A single tryptophan sits among the helices, strands and loops that form the binding site on this target, a DNA primase/nucleoside triphosphatase C-terminal domain-containing protein from Arthrobacter sp. ISL-30. Every structure and binding outcome described here comes from computational prediction rather than measurement.

The target sequence is: MSQSRFRKFLADCIEKDGDPSVGLTPDELYGVYTSWCLIQRLEPESAKAFWAGMRANGIGPHQVNHRIVCPTLRMRGPAAADYILASQPDLI

The starting design, a 91-residue minibinder, is: MSLRKVKERVEKFKDGEDISIEIVGSSPYLRQLGVADIFLSVPKEKEKEAKSLMDEIVKIAKEYGFKVELEKIPNDNPKLAFYEFELIPER

Computed backbone of the complex, before any changes:
């Protein structure tokens, strides 16, 4: 059950990019998942369940150049757009 | 608010060290949900020395009203140890 939810999230919201400078922080990845849940009318999983689900899909935090990121991932789609707008509109 | 203060204090531990620290819960929806996590990566050969650092992270989180669940998590790099601190607001 949780496995199919996470696969759909990844299919809708995440794409791979082989550029070694590309990656999402854990805050960004979980953040866009919560945006996707709002669109899907789903209650977000706990942090523990979310990260277990990501590991099952081969995704997890790695240390890269003194940063902790989920490497080679970009966000995409309507949930990503919502996340970006919610996260950055008040920088002024 | 409490997570922001924890973040400010914990990020100072990165100065001049081989460690990496990432705070989860800063984005607007995560703050609204009350999500608070810390990921810590340390070199395996320094894992013993990092114990006092991890104890200090727990102490700081408790000072700002969090209960902490600490877990060593799997990772693919045999030269690193990874930890997750789940910060749970106390009532």
């Amino acid at each position: 059950m949780s496995q199919s939810r996470f696969r759909k999230f990844l299919a809708d919201c995440i794409e791979k990019d082989g550029d070694p400078s590309v990656g999402l922080t854990p805050d960004e990845l979980y953040g866009v998942y919560t945006s996707w849940c709002l669109i899907q009318r789903l209650e977000p999983e706990s942090a523990k369940a979310f990260w277990a689900g990501m590991r099952a899909n081969g995704i997890g935090p790695h240390q890269v150049n003194h940063r902790i990121v989920c490497p080679t991932l970009r966000m995409r789609g309507p949930a990503a757009a919502d996340y970006i707008l919610a996260s950055q509109p008040d920088l002024i | 608010m409490s997570l922001r203060k924890v973040k400010e204090r914990v990020e100072k531990f990165k100065d001049g060290e081989d460690i990496s620290i990432e705070i989860v819960g800063s984005s607007p929806y995560l703050r609204q949900l009350g999500v608070a996590d810390i990921f810590l990566s340390v070199p395996k050969e320094k894992e013993k020395e990092a114990k006092s650092l991890m104890d200090e992270i727990v102490k700081i989180a408790k000072e700002y009203g969090f209960k902490v669940e600490l877990e060593k998590i799997p990772n693919d790099n045999p030269k690193l140890a990874f930890y997750e601190f789940e910060l749970i607001p106390e009532r």

Each round mutates the incumbent, the best binder so far, and is judged against it.

If Pro28 is changed to Thr and Phe39 to Val, the binder is predicted to bind much worse. Pro28 rests on the target's Ala86 and Ser87, while Phe39 lies against its Pro26, Trp51, Pro61 and Ile68. No reliable complex emerges, perhaps because valine is too small to span that hydrophobic patch.

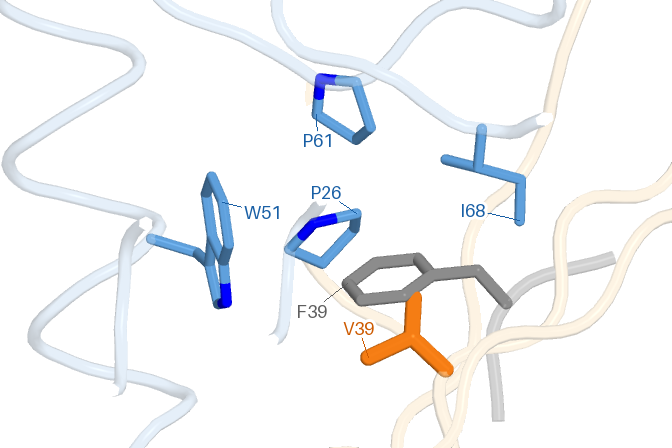
Phe39 to Val beside Pro26, Trp51, Pro61 and Ile68, with the old side chain gray, the new orange and target residues blue. Only one of the repeated predictions is pictured each time, with dashes for its possible hydrogen bonds; some don't hold up in repeat predictions, and the text doesn't count them.

Consider next Glu22 to Lys, Asp76 to Ala and Phe82 to His, which together badly hurt predicted binding. The binder finds no dependable placement. Asp76 is peripheral, but Glu22 meets the target's Pro26 and Ile68, and Phe82 covers target residues Pro61, His62, Gln63 and Ile68, a surface that may suit polar histidine poorly.

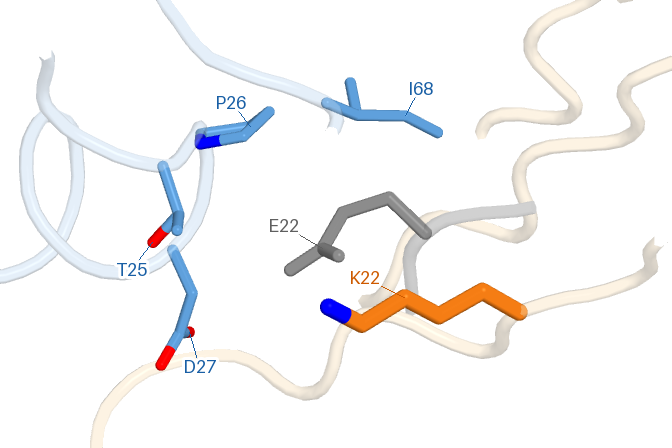
Glu22 to Lys near target Thr25, Pro26, Asp27 and Ile68.

With Ser20 to Ala, Ser26 to Val and Phe82 to Met, predicted binding holds steady. Ala20 exchanges hydrogen bonds to the target's Gln63 and His66 for packing, while binder Ser41 picks up Gln63. Val26 keeps a backbone hydrogen bond to target Asp27, and Met82 still reaches target Pro61 and His62. The incumbent stays.

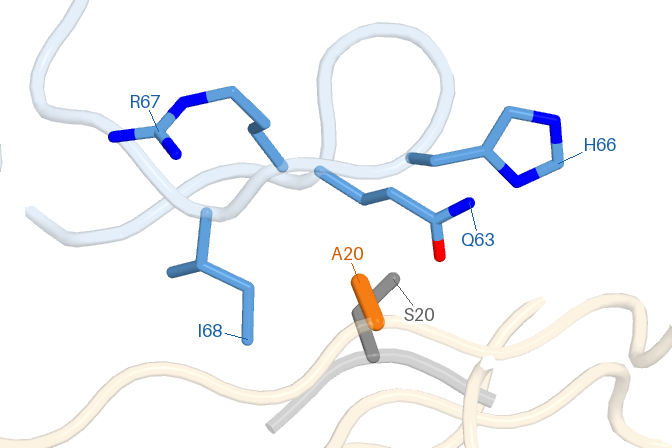
Ser20 to Ala near target Gln63, His66, Arg67 and Ile68.

If Leu33 becomes Tyr and Pro74 becomes Lys, the binder is expected to bind about equally well. The larger ring adds the target's Leu38 to existing contacts with Thr34 and Pro44, while position 74 loses only a glancing touch. Neither mutation is adopted.

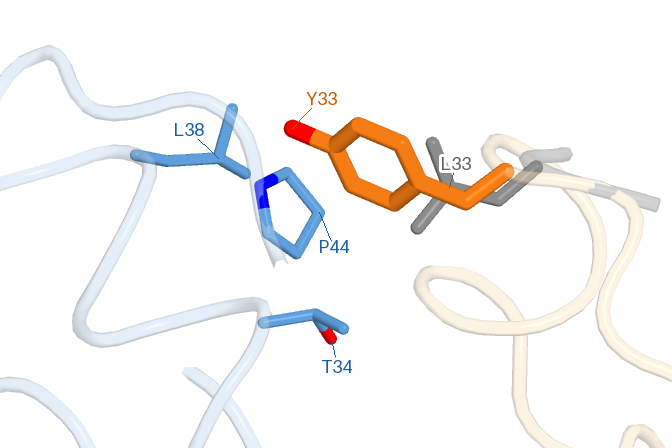
Leu33 to Tyr near target Thr34, Leu38 and Pro44.

The combination of Val24 to Met, Ser27 to Asp and Leu33 to Met hurts modelled binding. Met24 extends to the target's Tyr30 and Trp51, but Met33 largely withdraws. The new aspartate hydrogen-bonds to target Tyr83 in place of target Asp27, and binder Tyr29 loses its bond to target Asp82. Added negative charge may be unwelcome near these acidic residues.

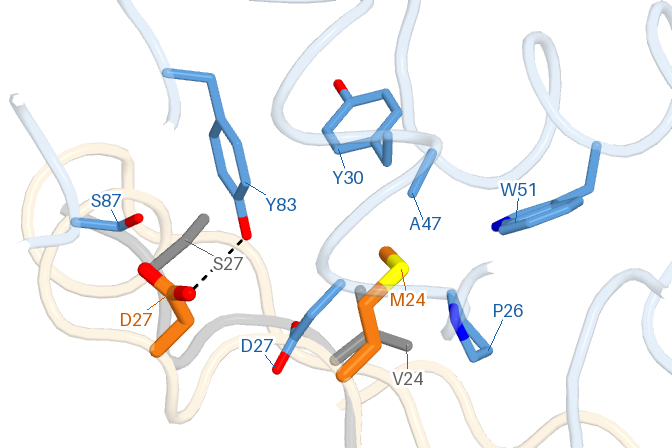
Val24 to Met and Ser27 to Asp near target Asp27, Tyr30, Trp51 and Tyr83.

With Val35 to Tyr and Glu86 to Asp, predicted binding improves, and the variant becomes the incumbent. Where valine touched the target's Tyr30, tyrosine reaches its Glu45 and Ser46. Asp86 settles against target Lys48, a complementary charge, and binder Glu22 and Ser26 gain hydrogen bonds to target Asp27. Either mutation could be responsible.

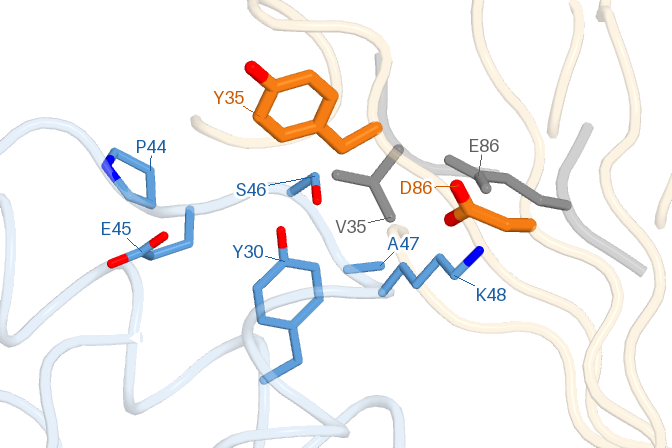
Val35 to Tyr and Glu86 to Asp near target Tyr30, Glu45, Ser46 and Lys48.

If Ser26 is replaced by Ala and Ser41 by Leu, the binder is predicted to bind far worse. It shifts on the target, and both position 26 and Glu22 lose their hydrogen bonds to target Asp27. Leu41 meets the target's Pro61 and Ile68 instead of Gln63 and Ile68, and its bulk may contribute to the displacement.

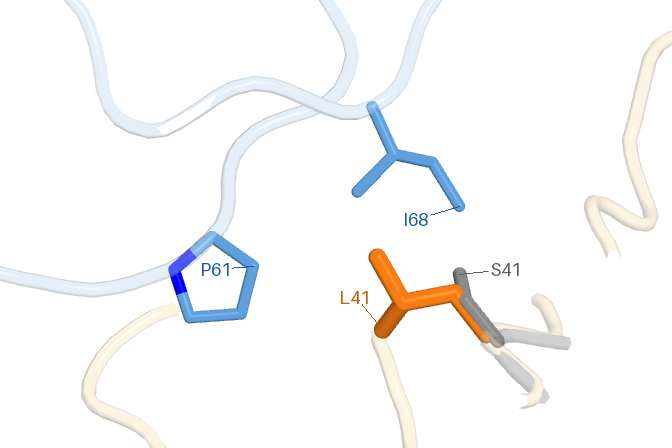
Superimposed designs showing Ser41 to Leu near target Pro61 and Ile68.

Phe39 to Tyr, paired with Met54 to Ile, sharply hurts expected binding. No convincing complex forms. Met54 makes no lasting target contact, so suspicion falls on burying a hydroxyl against the target's Trp51 and its hydrophobic neighbours, although an effect on the binder's fold remains possible.

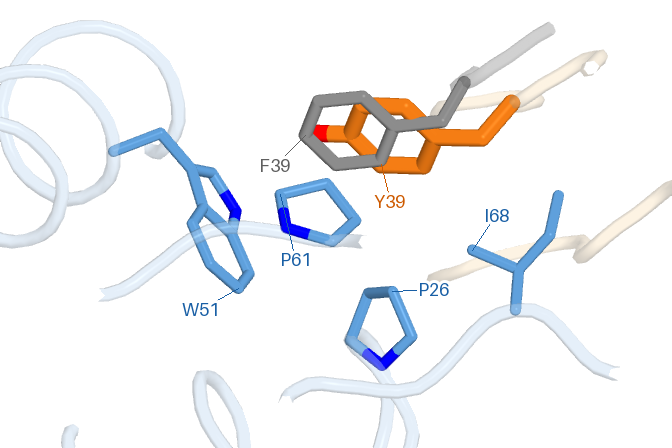
Phe39 to Tyr near target Pro26, Trp51, Pro61 and Ile68.

With Leu30 to Val and Asp37 to Ile, predicted binding weakens. Val30 keeps the target's Tyr30 and Thr34, and Ile37 keeps its Ala47, so these contacts explain little. Elsewhere, binder Glu22 loses its hydrogen bond to the backbone of target Asp27.

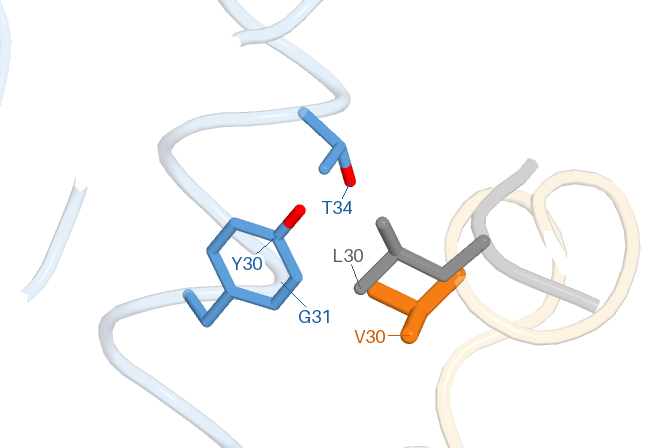
Leu30 to Val near target Tyr30, Gly31 and Thr34.

If Asp37 goes to Asn, Leu40 to Phe and Leu80 to Tyr, the binder is expected to bind worse. The three positions keep their respective target partners, Ala47, Ile68 (only grazed) and Gln63. Binder Glu22 again loses its hydrogen bond, but the cause is unclear.

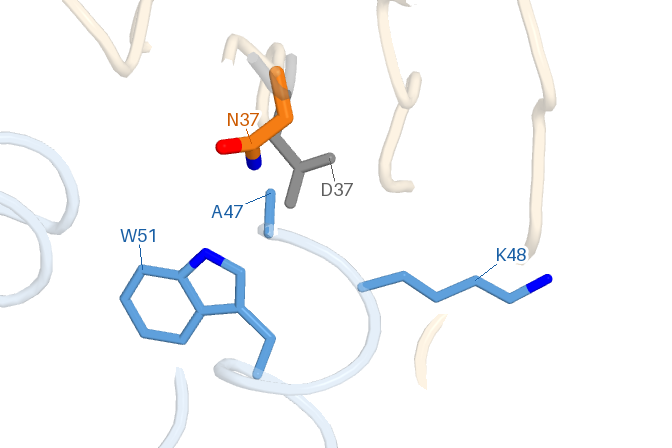
Asp37 to Asn near target Ala47, Lys48 and Trp51.

Now take Ile23 to Val with Asp37 to Asn, a pair that helps predicted binding and is carried forward. Val23 remains marginal to the interface, whereas Asn37 now hydrogen-bonds to the target's Trp51, which binder Glu84 also comes to touch. The same asparagine made no such bond in the previous round, so its value seems to depend on its surroundings.

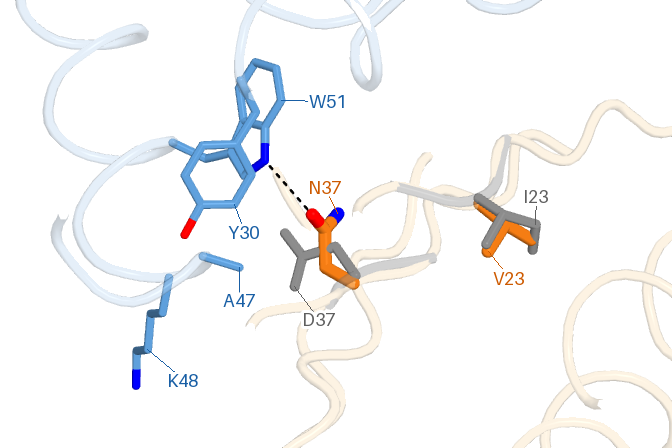
Asp37 to Asn and Ile23 to Val near target Tyr30, Ala47, Lys48 and Trp51.

With Val24 to Asn, Tyr35 to Lys and Leu40 to Met, modelled binding weakens greatly. Asn24 loses the target's Pro26 and Tyr30, Lys35 abandons its Tyr30 and the stretch from Pro44 to Ser46, and Met40 makes no stable contact. The binder shifts, and a new salt bridge from its Glu71 to target Lys48 apparently cannot replace the lost packing.

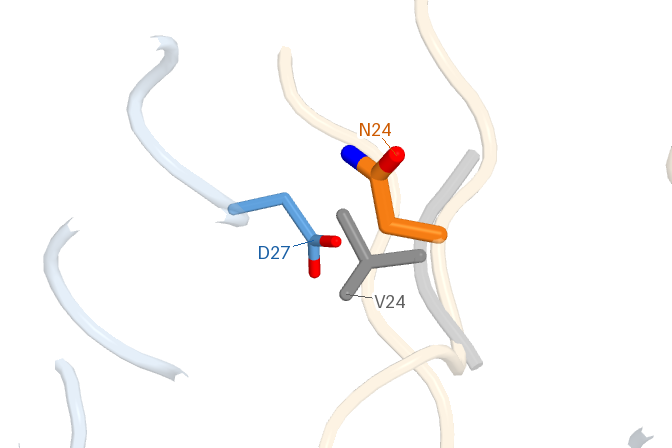
Superimposed designs showing Val24 to Asn near target Asp27.

If Glu22 is mutated to Lys and Leu30 to Ile, the binder is predicted to bind worse. Both keep their packing and extend it, Lys22 to the target's Thr25 and Ile30 to its Pro44. Binder Glu84 slips off target Trp51, but the contacts otherwise offer little explanation.

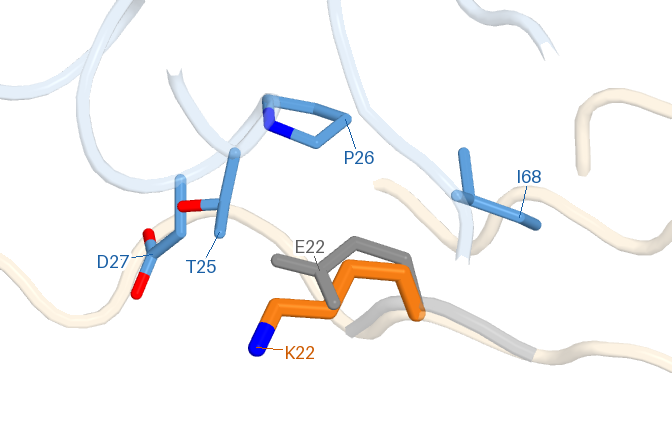
Glu22 to Lys near target Thr25, Pro26, Asp27 and Ile68.

The set of Ile21 to Met, Ser27 to Asp and Glu84 to Ile severely hurts predicted binding. Met21 stays peripheral, and the aspartate gains a hydrogen bond to the target's Thr34. Uncharged Ile84, however, forfeits a salt bridge with target Arg55, and binder Phe39 loses target Ile68. These losses plausibly outweigh the gain.

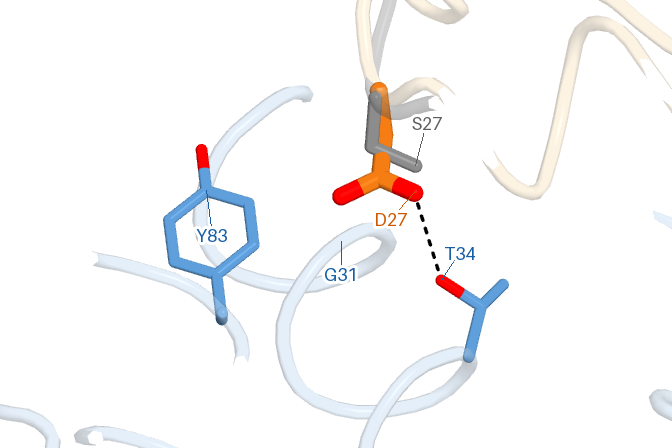
Ser27 to Asp near target Gly31, Thr34 and Tyr83.

With Val23 to Asp and Val24 to Asp, expected binding falls steeply. No trustworthy complex remains. Val24 normally nestles against the target's Pro26, Asp27 and Tyr30, so two carboxylates on this strand probably both remove hydrophobic packing and repel that aspartate.

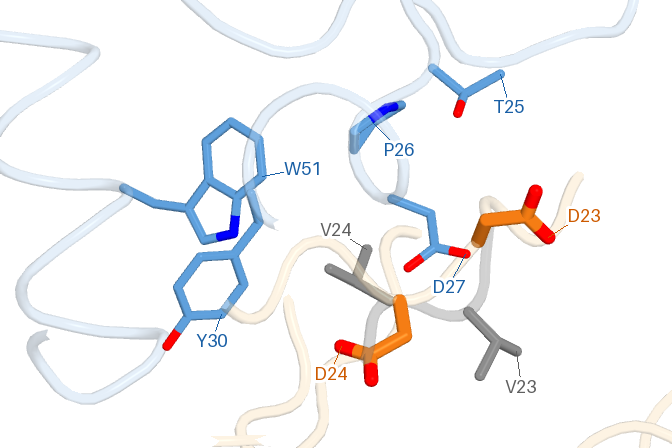
Superimposed designs showing Val24 to Asp and Val23 to Asp near target Pro26, Asp27 and Tyr30.

If Ser27 becomes Asn, Tyr29 becomes Arg and Ala36 becomes Gly, the binder is predicted to bind better, and all three are retained. Where serine leaned on the target's Tyr83, Asn27 hydrogen-bonds to its Ser35 and Gly31 backbone without adding charge. Arg29 gives up target Thr34 but keeps Leu38 and forms a salt bridge with Asp82. Gly36 still only skims the target. The new polar pairings likely help, though neither is tested alone.

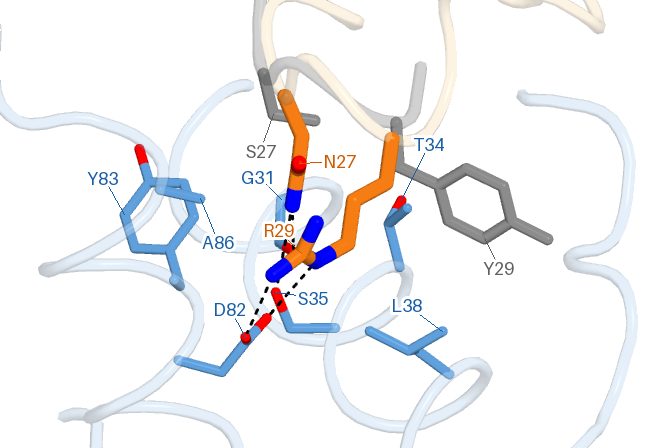
Tyr29 to Arg and Ser27 to Asn near target Gly31, Ser35, Leu38 and Asp82.

Consider Glu22 to Trp, Ser26 to Arg and Glu69 to Trp, which together greatly hurt modelled binding. The binder has no credible placement. The original side chains supply hydrogen bonds to the target's Thr25 and Asp27 and a salt bridge to its Lys48, which the bulky replacements probably cannot reproduce.

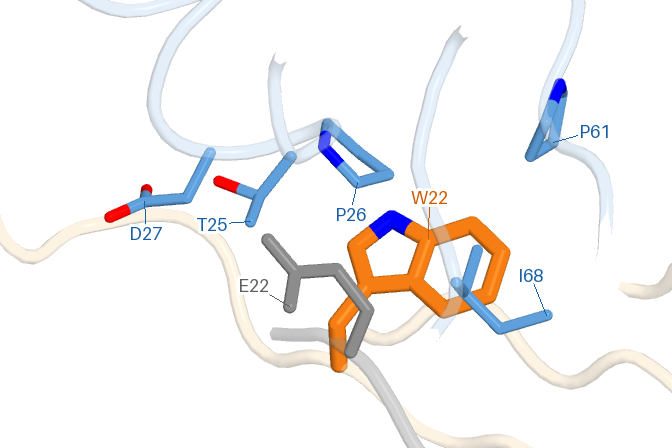
Glu22 to Trp near target Thr25, Pro26, Asp27, Pro61 and Ile68.

The best design combines Ile23 to Val, Ser27 to Asn, Tyr29 to Arg, Val35 to Tyr, Ala36 to Gly, Asp37 to Asn and Glu86 to Asp. Its interface is modelled with confidence, and it is predicted to bind far better than the start.

Its sequence is: MSLRKVKERVEKFKDGEDISIEVVGSNPRLRQLGYGNIFLSVPKEKEKEAKSLMDEIVKIAKEYGFKVELEKIPNDNPKLAFYEFDLIPER

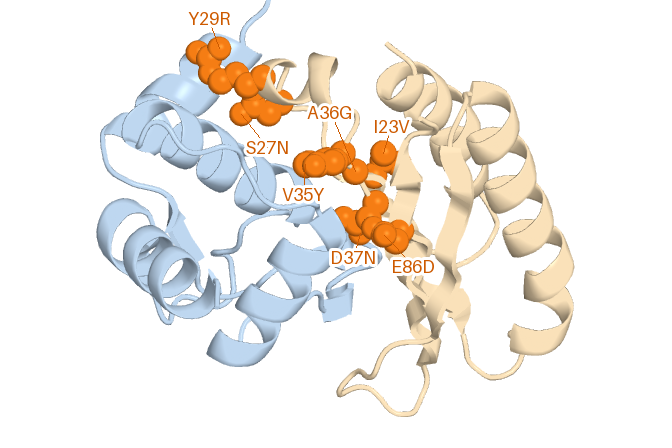
The final complex, with the target pale blue, the binder pale orange and side chains that differ from the start as orange spheres.

Although every mutation was tested in company, the predictions favor a hydrophobic centre on the binder. Phe39 covers the target's Pro26, Trp51, Pro61 and Ile68, Val24 and Leu30 meet its Tyr30, and Phe82, where methionine is tolerated, lies by its Pro61. At the edge, aromatic Tyr35 reaches target Glu45 and Ser46.

Around this centre, the predictions favor matched polar groups: binder Glu22 and Ser26 at target Asp27, neutral Asn27 at target Ser35, and Asn37 at target Trp51. Binder Arg29 answers the target's Asp82, while acidic residues at binder positions 69, 84 and 86 face its Lys48 and Arg55. They disfavor designs that shrink or hydroxylate Phe39, make position 24 polar, put aspartate at 27, enlarge Ser41, or replace Glu22 with lysine or tryptophan.